# Designing a minibinder against a PepSY domain-containing protein

A lone tyrosine, set on a strand beside a leucine-rich helical stretch, marked the binding site on this PepSY domain-containing protein from Betaproteobacteria. The sequence used may be one domain of the protein.

Target: MTGRLKVAVAMVVMQLLTAAPARAAEDAALLKDLTSVIALLGMPCGQVVKAQRRGDNDYTAICRDGNRYRVHQNAQGRVVADKL

Starting binder, 94 residues: QDLEWLRFQALKQRAEDIIAETPGHPEIVEAARELLRILEEADPSKLREVKRKFSQLLAKYGPYLPESTRRKFERIERALSELLEAYEAADAAQ

The two are predicted to dock like this:
């Protein structure tokens, strides 16, 4: 946990110099992580191909199979995927 | 960051569901509680052992579980395999 926070701060500073490689790796990790979350929630997706962060713990995901989900933490604290 | 948090919460959520759905299987309950502890402690050293135990229990009890429960069990096992691959990749990169 603390290592990820320090990496995030360093990436912000380095964005002036090496932003493109760091951004591409972050985008790929985002898609992979969202794919895993949607799979754990039992929703059909195959693979997330586009994603948009809407805020903390709140993402829109577009799946290869055409399904679209909002992945977020609801008021009860549970992670859910709402089909869009 | 927060997406990794969502992934861990979803995995914890599924482990809790398995505990609630399998009260007659103390071995499954014990394995799911161990997984919850590993996730809270962020200690991957026992992750391979708990994944192996999930695989063994799925093989042993899977035919007797309701299909929806068995599917959740399978999703946990797959997610554990993904975590192990990520851990091994990070370790190899050092």
């Amino acid at each position: 946990m603390t290592g990820r926070l320090k990496v995030a701060v360093a990436m912000v500073v380095m964005q002036l110099l090496t932003a493109a490689p760091a951004r591409a790796a972050e985008d790929a990790a985002l898609l992979k992580d969202l794919t895993s979350v949607i799979a754990l929630l039992g929703m059909p997706c195959g693979q997330v191909v586009k994603a948009q962060r809407r805020g903390d713990n709140d993402y829109t995901a577009i799946c290869r199979d055409g399904n679209r989900y909002r992945v977020h933490q609801n008021a009860q604290g549970r992670v859910v995927a709402d089909k869009l | 960051q927060d997406l990794e948090w969502l992934r861990f919460q979803a995995l914890k959520q599924r482990a809790e569901d398995i505990i609630a759905e399998t009260p007659g299987h103390p071995e499954i309950v014990e394995a799911a509680r161990e997984l919850l502890r590993i996730l809270e402690e962020a200690d991957p050293s026992k992750l391979r052992e708990v994944k192996r135990k999930f695989s063994q229990l799925l093989a042993k009890y899977g035919p007797y579980l309701p299909e929806s429960t068995r599917r959740k069990f399978e999703r946990i096992e797959r997610a554990l395999s993904e975590l192990l691959e990520a851990y091994e990749a990070a370790d190899a990169a050092q």

All structures and binding outcomes here were computational predictions, and none came from an assay.

The binder laid helix 1 across the site, from target Tyr59 to Leu40 and Arg78, with helix 4 alongside. A script chose substitutions in the binder, and each design was compared with the incumbent, the best one up to that point.

## Design 1: Q1N+D2S+Q13Y+R14W

In the binder's opening loop, Gln1 had no steady partner, while Asp2 paired with target Arg53 and hydrogen-bonded to Asn57 and Tyr59. On helix 1, Gln13 and Arg14 bonded to the target backbone at Val79 and Leu40–Leu41, respectively.

Predicted binding, given these substitutions, dropped sharply. The binder could not be placed reliably. Trading polar side chains for bulky rings may have contributed, but no single cause could be separated.

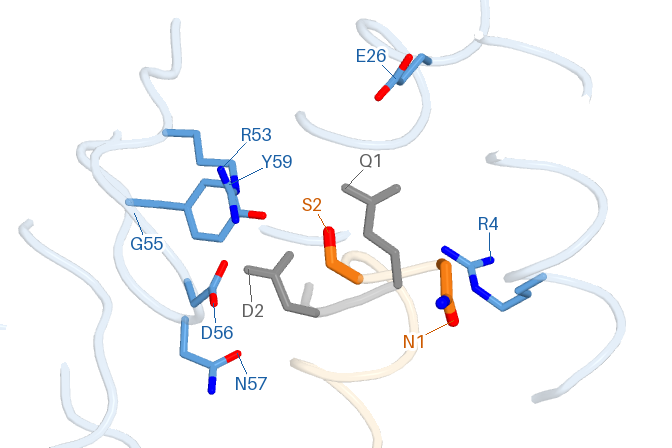
D2S and Q1N laid onto the earlier pose near target Arg53, Asn57 and Tyr59, with old side chains gray, new ones orange and target residues blue. In every panel, a dashed line is a polar contact in that particular model; the text goes by what most predictions agree on, which may be fewer bonds.

## Design 2: D17S

Binder Asp17, on helix 1, formed a salt bridge with target Arg78.

Put simply, D17S was predicted to leave the binder sticking about as before. Ser17 had no lasting contact, but binder Glu85 paired with target Lys32. The original bridge was apparently dispensable or compensated, and the incumbent stayed.

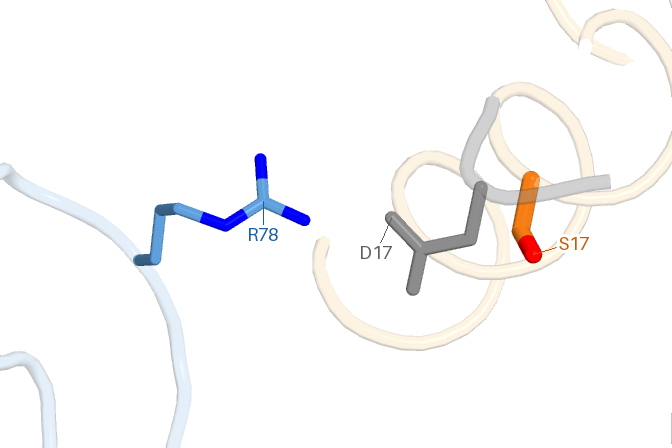
D17S beside target Arg78.

## Design 3: Q1N+D2S+R14K+D17I

Binder Gln1 was free, Asp2 and Asp17 paired with target Arg53 and Arg78, and Arg14 bonded to the backbone of target Leu40 and Leu41.

Following these substitutions, the modelled complex showed severely impaired binding. No dependable arrangement emerged. Disturbing polar contacts at both ends of the interface may have been too much at once.

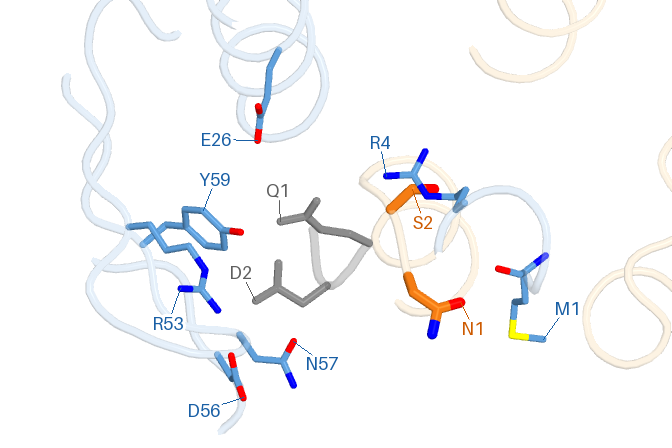
D2S and Q1N laid onto the earlier pose near target Arg53, Asp56 and Tyr59.

## Design 4: D2K

Binder Asp2 sat between opposite charges on the target, attracted by Arg53 and close to the like-charged Asp56.

Computed binding, given D2K, stayed roughly level. Lys2 paired with target Asp56 and now faced the like charge of Arg53. Reversing the charge probably just exchanged one attraction and repulsion for another, and it was not kept.

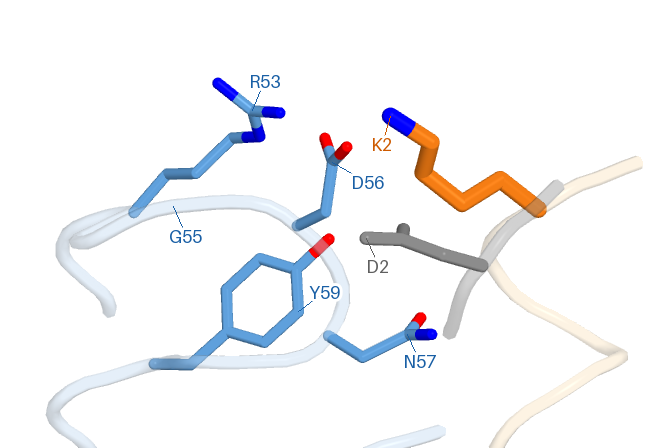
D2K near target Arg53 and Asp56.

## Design 5: Q1V+R7Y+Q9A+A79S

Binder Arg7, on helix 1, paired with target Asp33 and lay against Ser36 and Val37. Binder Gln1 was free, Gln9 grazed target Val79, and Ala79 on helix 4 touched target Leu40.

This set was predicted to make the binder stick far less tightly, and its position became uncertain. Tyrosine cannot replace arginine's charge pairing, a plausible but unisolated cause.

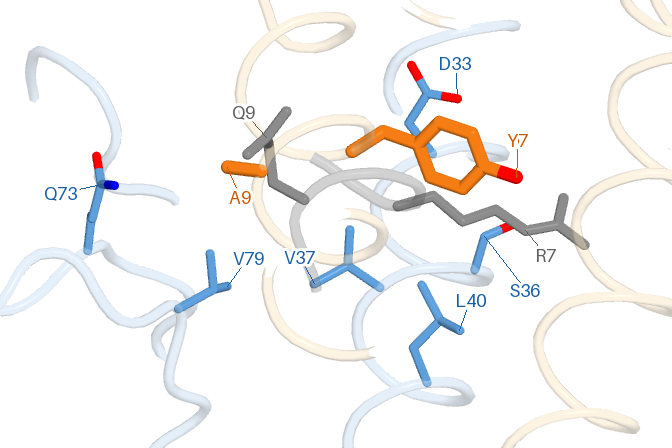
R7Y and Q9A near target Asp33, Ser36 and Val79.

## Design 6: R75G

Binder Arg75, on helix 4, rested against the target loop at Gly42.

Following R75G, the modelled complex showed essentially unchanged binding. Gly75 only brushed target Leu40, and binder Ala10 gained contact with target Val79. The arginine seemed to add little in this setting, although it remained in the incumbent.

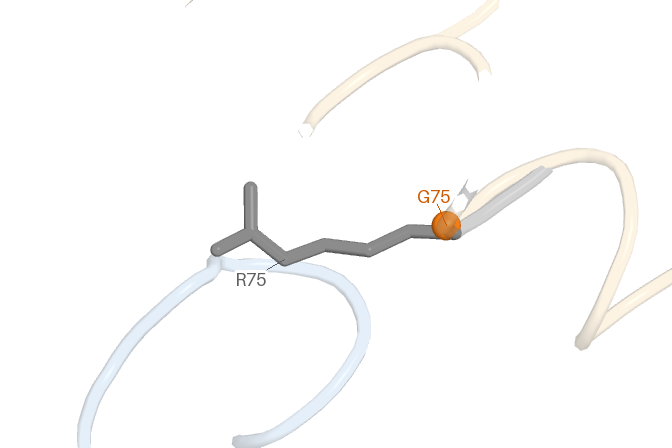
R75G with the old binder laid onto the new pose, and no target residue close enough to draw.

## Design 7: L3M+L6K+R75H+E82Q

On helix 1, binder Leu3 touched target Leu30, Asp33, Leu34 and Tyr59, while Leu6 met Asn57, Tyr59 and Val79. On helix 4, Arg75 touched target Gly42 and Glu82 bonded to Ser36.

Predicted binding fell steeply, with no trustworthy placement. A charged lysine against the largely nonpolar surface of target Tyr59 and Val79 was one suspect among the substitutions.

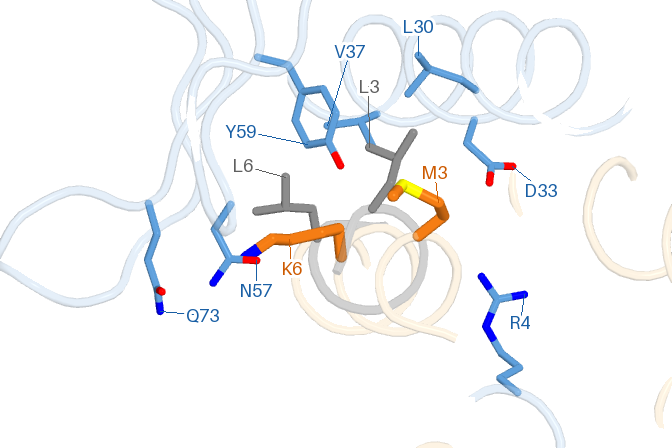
L3M and L6K laid onto the earlier pose near target Leu30, Asp33 and Tyr59.

## Design 8: L3A

Binder Leu3 lay where the target helix bearing Leu30, Asp33 and Leu34 met Tyr59.

Put simply, L3A was predicted to make the binder stick much more tightly, and this design became the incumbent. Ala3 kept those contacts except Leu30. The backbone of binder Glu4 now bonded to target Asp33, and binder Arg7 gained a hydrogen bond to Ser36. The small methyl group probably let helix 1 settle better while preserving nonpolar contact.

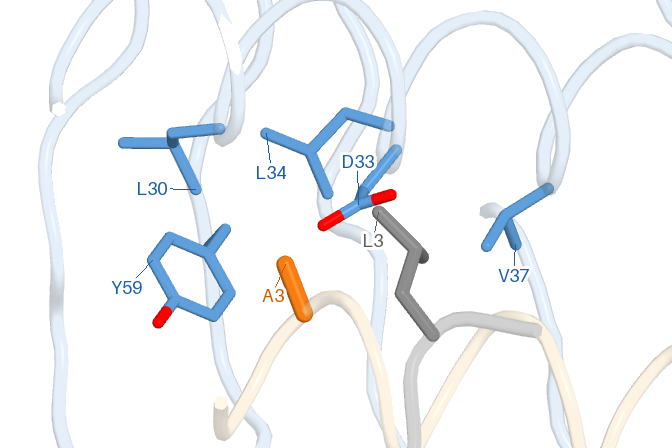
L3A among target Leu30, Asp33, Leu34 and Tyr59.

## Design 9: E82D

In the new incumbent, binder Glu82 on helix 4 only skimmed target Ser36.

Following E82D, the modelled complex showed about the same binding. The shorter Asp82 lost steady contact, presumably with little to give up, and was not adopted.

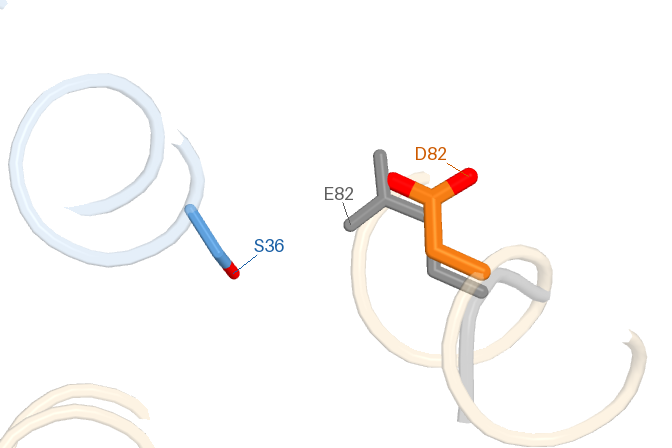
E82D beside target Ser36.

## Design 10: Q1N+A3Y+W5T+Q13V

Binder Gln1 was free, Ala3 touched target Asp33, Leu34 and Tyr59, Trp5 leaned on Asn57, and Gln13 met Arg78 and the Val79 backbone.

Computed binding, given these substitutions, dropped a long way. The binder shifted, with Tyr3 reaching target Glu26, Ala29 and Leu30. Thr5 hardly met Asn57, and Val13 lost the backbone bond. The ring at position 3 may have displaced the helix, though the lost contacts could also have mattered.

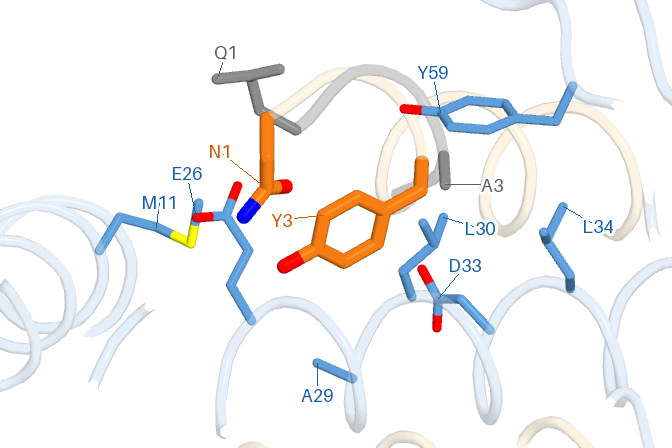
A3Y and Q1N near target Glu26, Leu30, Asp33 and Tyr59.

## Design 11: A3N

Binder Ala3 fitted against target Asp33, Leu34 and Tyr59.

A3N alone was predicted to make the binder stick far less tightly. Asn3 hydrogen-bonded to target Asp33 and touched Leu30, but left Leu34 and Tyr59, and binder Arg7 lost its bond to Ser36. A larger, polar group apparently suited this snug spot poorly, despite its new hydrogen bond.

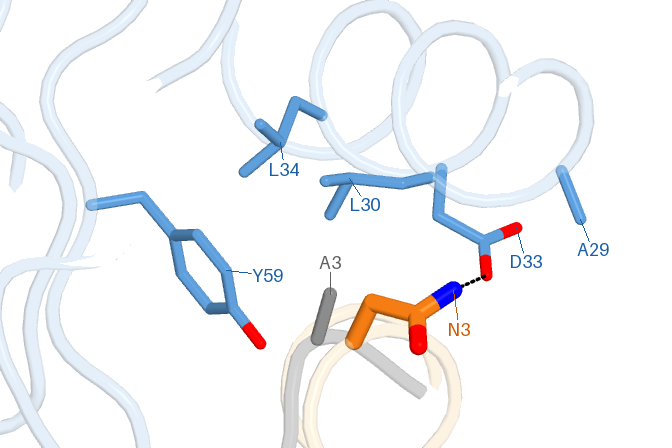
A3N near target Leu30, Asp33, Leu34 and Tyr59.

## Design 12: A3L+E4H+L6F+S68E

Binder Ala3 and Leu6 both touched target Tyr59, and the Glu4 backbone bonded to target Asp33. Binder Ser68, on helix 4, had no steady partner.

Following these substitutions, the modelled complex showed greatly impaired binding. The binder moved, and neither Leu3 nor Glu68 held a contact. His4 bonded to target Asp33, and Phe6 additionally reached Leu34 and His72. Extra bulk probably unseated the helix, consistent with leucine's earlier disadvantage at position 3.

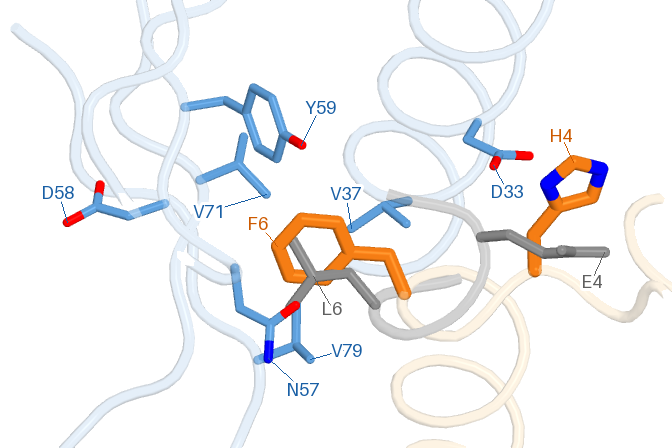
L6F and E4H near target Asp33, Tyr59 and Val79.

## Design 13: L6E

Binder Leu6 nestled against target Asn57, Tyr59 and Val79.

Predicted binding, given L6E, dropped sharply, and no reliable complex was found. Burying a carboxylate without a positive partner is costly. This lone substitution suggested a need for nonpolar character here, which also fitted the design carrying Lys6.

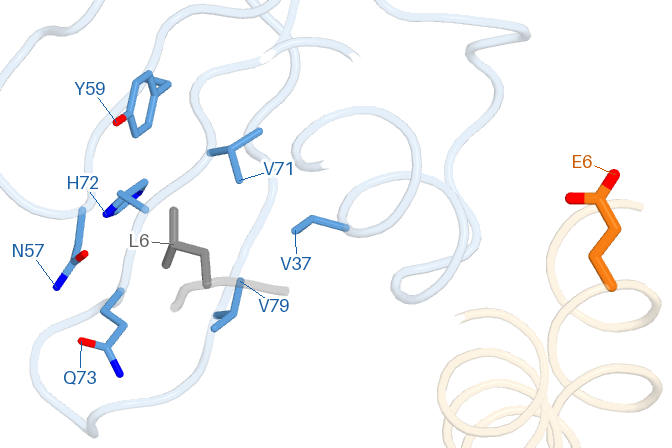
L6E laid onto the earlier pose near target Asn57, Tyr59 and Val79.

## Design 14: D2E+L6I+R14K+Y87I

Binder Asp2 paired with target Arg53, Leu6 touched Asn57, Tyr59 and Val79, and Arg14 bonded to the Leu40–Leu41 backbone. Binder Tyr87, on helix 4, made no steady contact.

Put simply, the set was predicted to make the binder stick less tightly. Ile6 kept leucine's partners and Ile87 stayed free. Glu2 lost the salt bridge and approached the like-charged target Glu26, while Lys14 touched Leu40 and Leu41 without bonding. Small penalties may have accumulated.

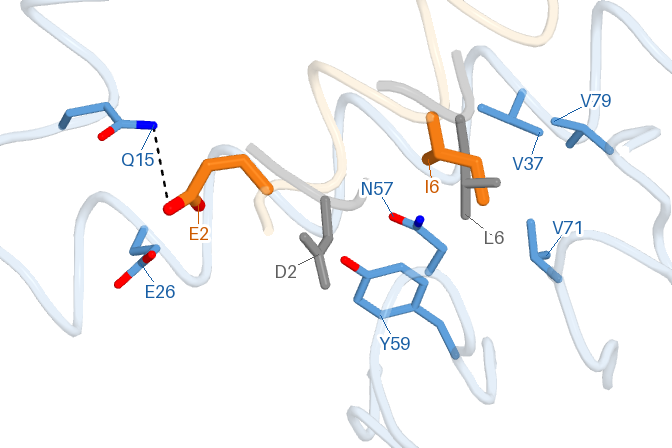
L6I and D2E near target Glu26, Tyr59 and Val79.

## Design 15: A3W+R7K+A10R+A79L

Binder Ala3 faced target Leu34 and Tyr59, and Arg7 held Asp33 and Ser36. Binder Ala10 and Ala79 both touched target Leu40.

Following these substitutions, modelled binding was severely impaired and the binder had no well-defined position. Enlarging closely fitted alanines probably crowded the interface, although the lysine's share was unknown.

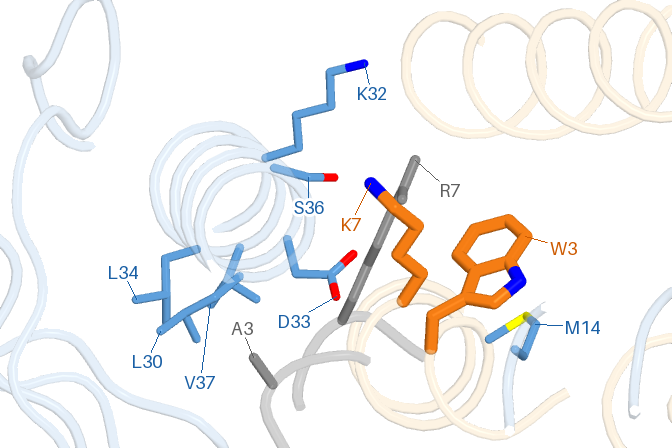
A3W and R7K laid onto the earlier pose near target Asp33, Leu34 and Ser36.

## Design 16: D2N+R7A+A10G+Q13W

Binder Asp2 and Arg7 paired with target Arg53 and Asp33. Binder Ala10 touched target Leu40 and Val79, and Gln13 bonded to the Val79 backbone.

Computed binding fell steeply, leaving no credible placement. The set removed charge pairs and introduced a glycine, which tends to loosen helices, so several causes were possible.

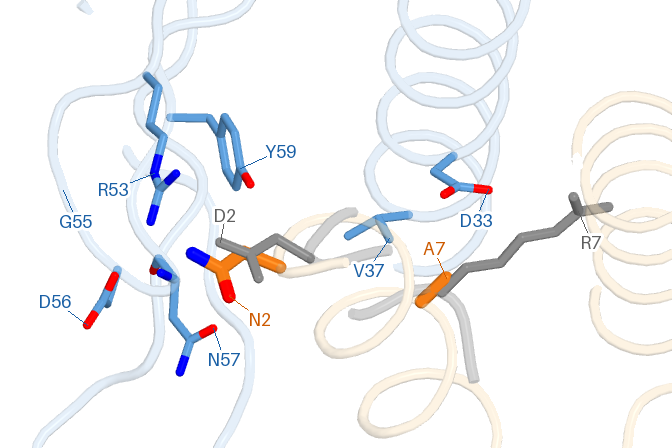
D2N and R7A near target Asp33, Arg53 and Tyr59.

## Design 17: Q1S+D2P+E4R+R14A

Binder Gln1 was free, Asp2 paired with target Arg53, and Glu4 bonded to Asp33 through its backbone. Binder Arg14 bonded to the target's Leu40–Leu41 backbone, close to the like-charged Arg78.

Together, these substitutions were predicted to make the binder stick more tightly, and the design became the incumbent. Ser1 touched target Ala29 and Leu30 and hydrogen-bonded to Asp33. Arg4 kept the backbone bond and added a salt bridge to Asp33. Pro2 made only glancing contacts and Ala14 no steady ones. Better charge matching and a stiffer start to the helix may have helped, but no substitution could be credited alone.

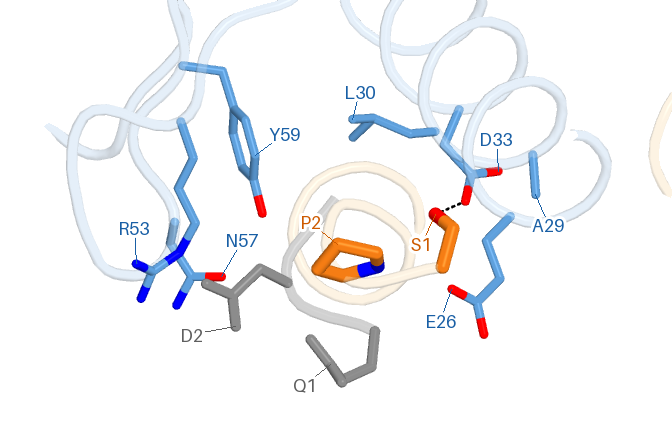
D2P and Q1S near target Ala29, Leu30, Asp33 and Tyr59.

## Design 18: R75N

Binder Arg75 now bonded to the backbone of target Leu40, as Arg14 once had, and touched Leu40 and Gly42.

Following R75N, the modelled complex showed impaired binding. Asn75 bonded to the target Ala39 backbone instead, and binder Ala3, Arg7 and Ala10 lost contact or bonding with target Tyr59, Ser36 and Val79, respectively. Arginine may have mattered more with Arg14 gone, which would explain why glycine had been tolerated earlier.

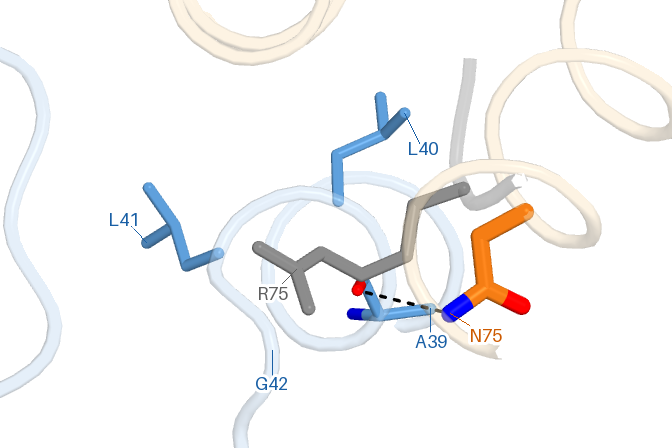
R75N near target Ala39, Leu40 and Gly42.

## Design 19: R75K

The incumbent's Arg75 donated a hydrogen bond to the target backbone at Leu40, near the end of a helix.

Predicted binding, given R75K, dropped. Lys75 touched target Ala39 and Leu40 without that bond, and binder Arg7 again lost its bond to Ser36. Charge alone seemed insufficient in this setting, where arginine's reach and hydrogen-bonding geometry probably counted.

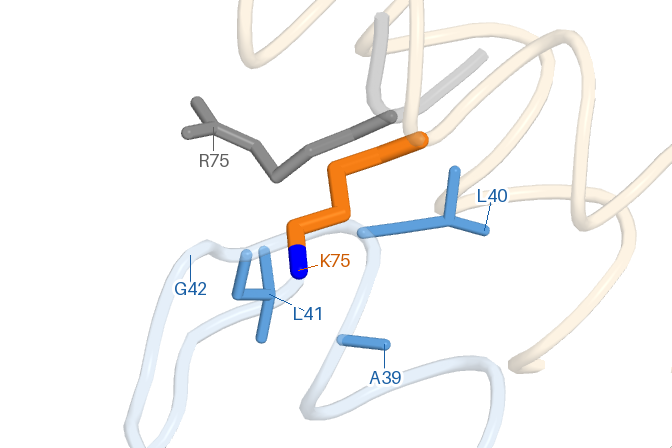
R75K near target Ala39, Leu40 and Gly42.

## What the target wanted from a binder

Design 17 was the best overall. It carried Q1S+D2P+L3A+E4R+R14A, with a confidently modelled interface and far better predicted binding than the start.

Final binder: SPARWLRFQALKQAAEDIIAETPGHPEIVEAARELLRILEEADPSKLREVKRKFSQLLAKYGPYLPESTRRKFERIERALSELLEAYEAADAAQ

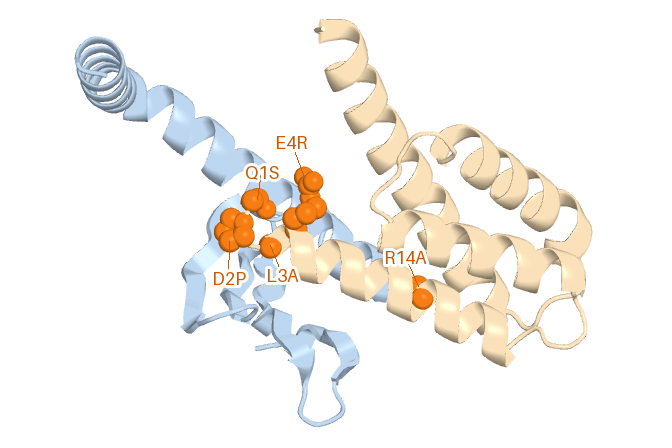
The final complex, with the target pale blue, the binder pale orange and side chains that differ from the start as orange spheres.

The predictions favored a close-fitting helix 1, with a small nonpolar residue at binder position 3 against target Leu34 and Tyr59, and leucine at position 6 against Tyr59 and Val79. Around target Asp33, they favored hydrogen-bond donors and positive charge, supplied by binder Ser1, Arg4 and Arg7. Arginine was also preferred at binder position 75 in the final setting, bonding to the target Leu40 backbone.

Binder Ala10, Leu11 and Ala79 covered target Leu40, Trp5 lay against Asn57 and Gln73, and Gln13 bonded to the Val79 backbone, though none was varied alone. Binder positions 2, 17 and 82 each tolerated a single substitution.

The predictions argued against larger or polar side chains at binder position 3 and against charge at position 6. More tentatively, they discouraged removing Arg7 or enlarging the alanines facing target Leu40.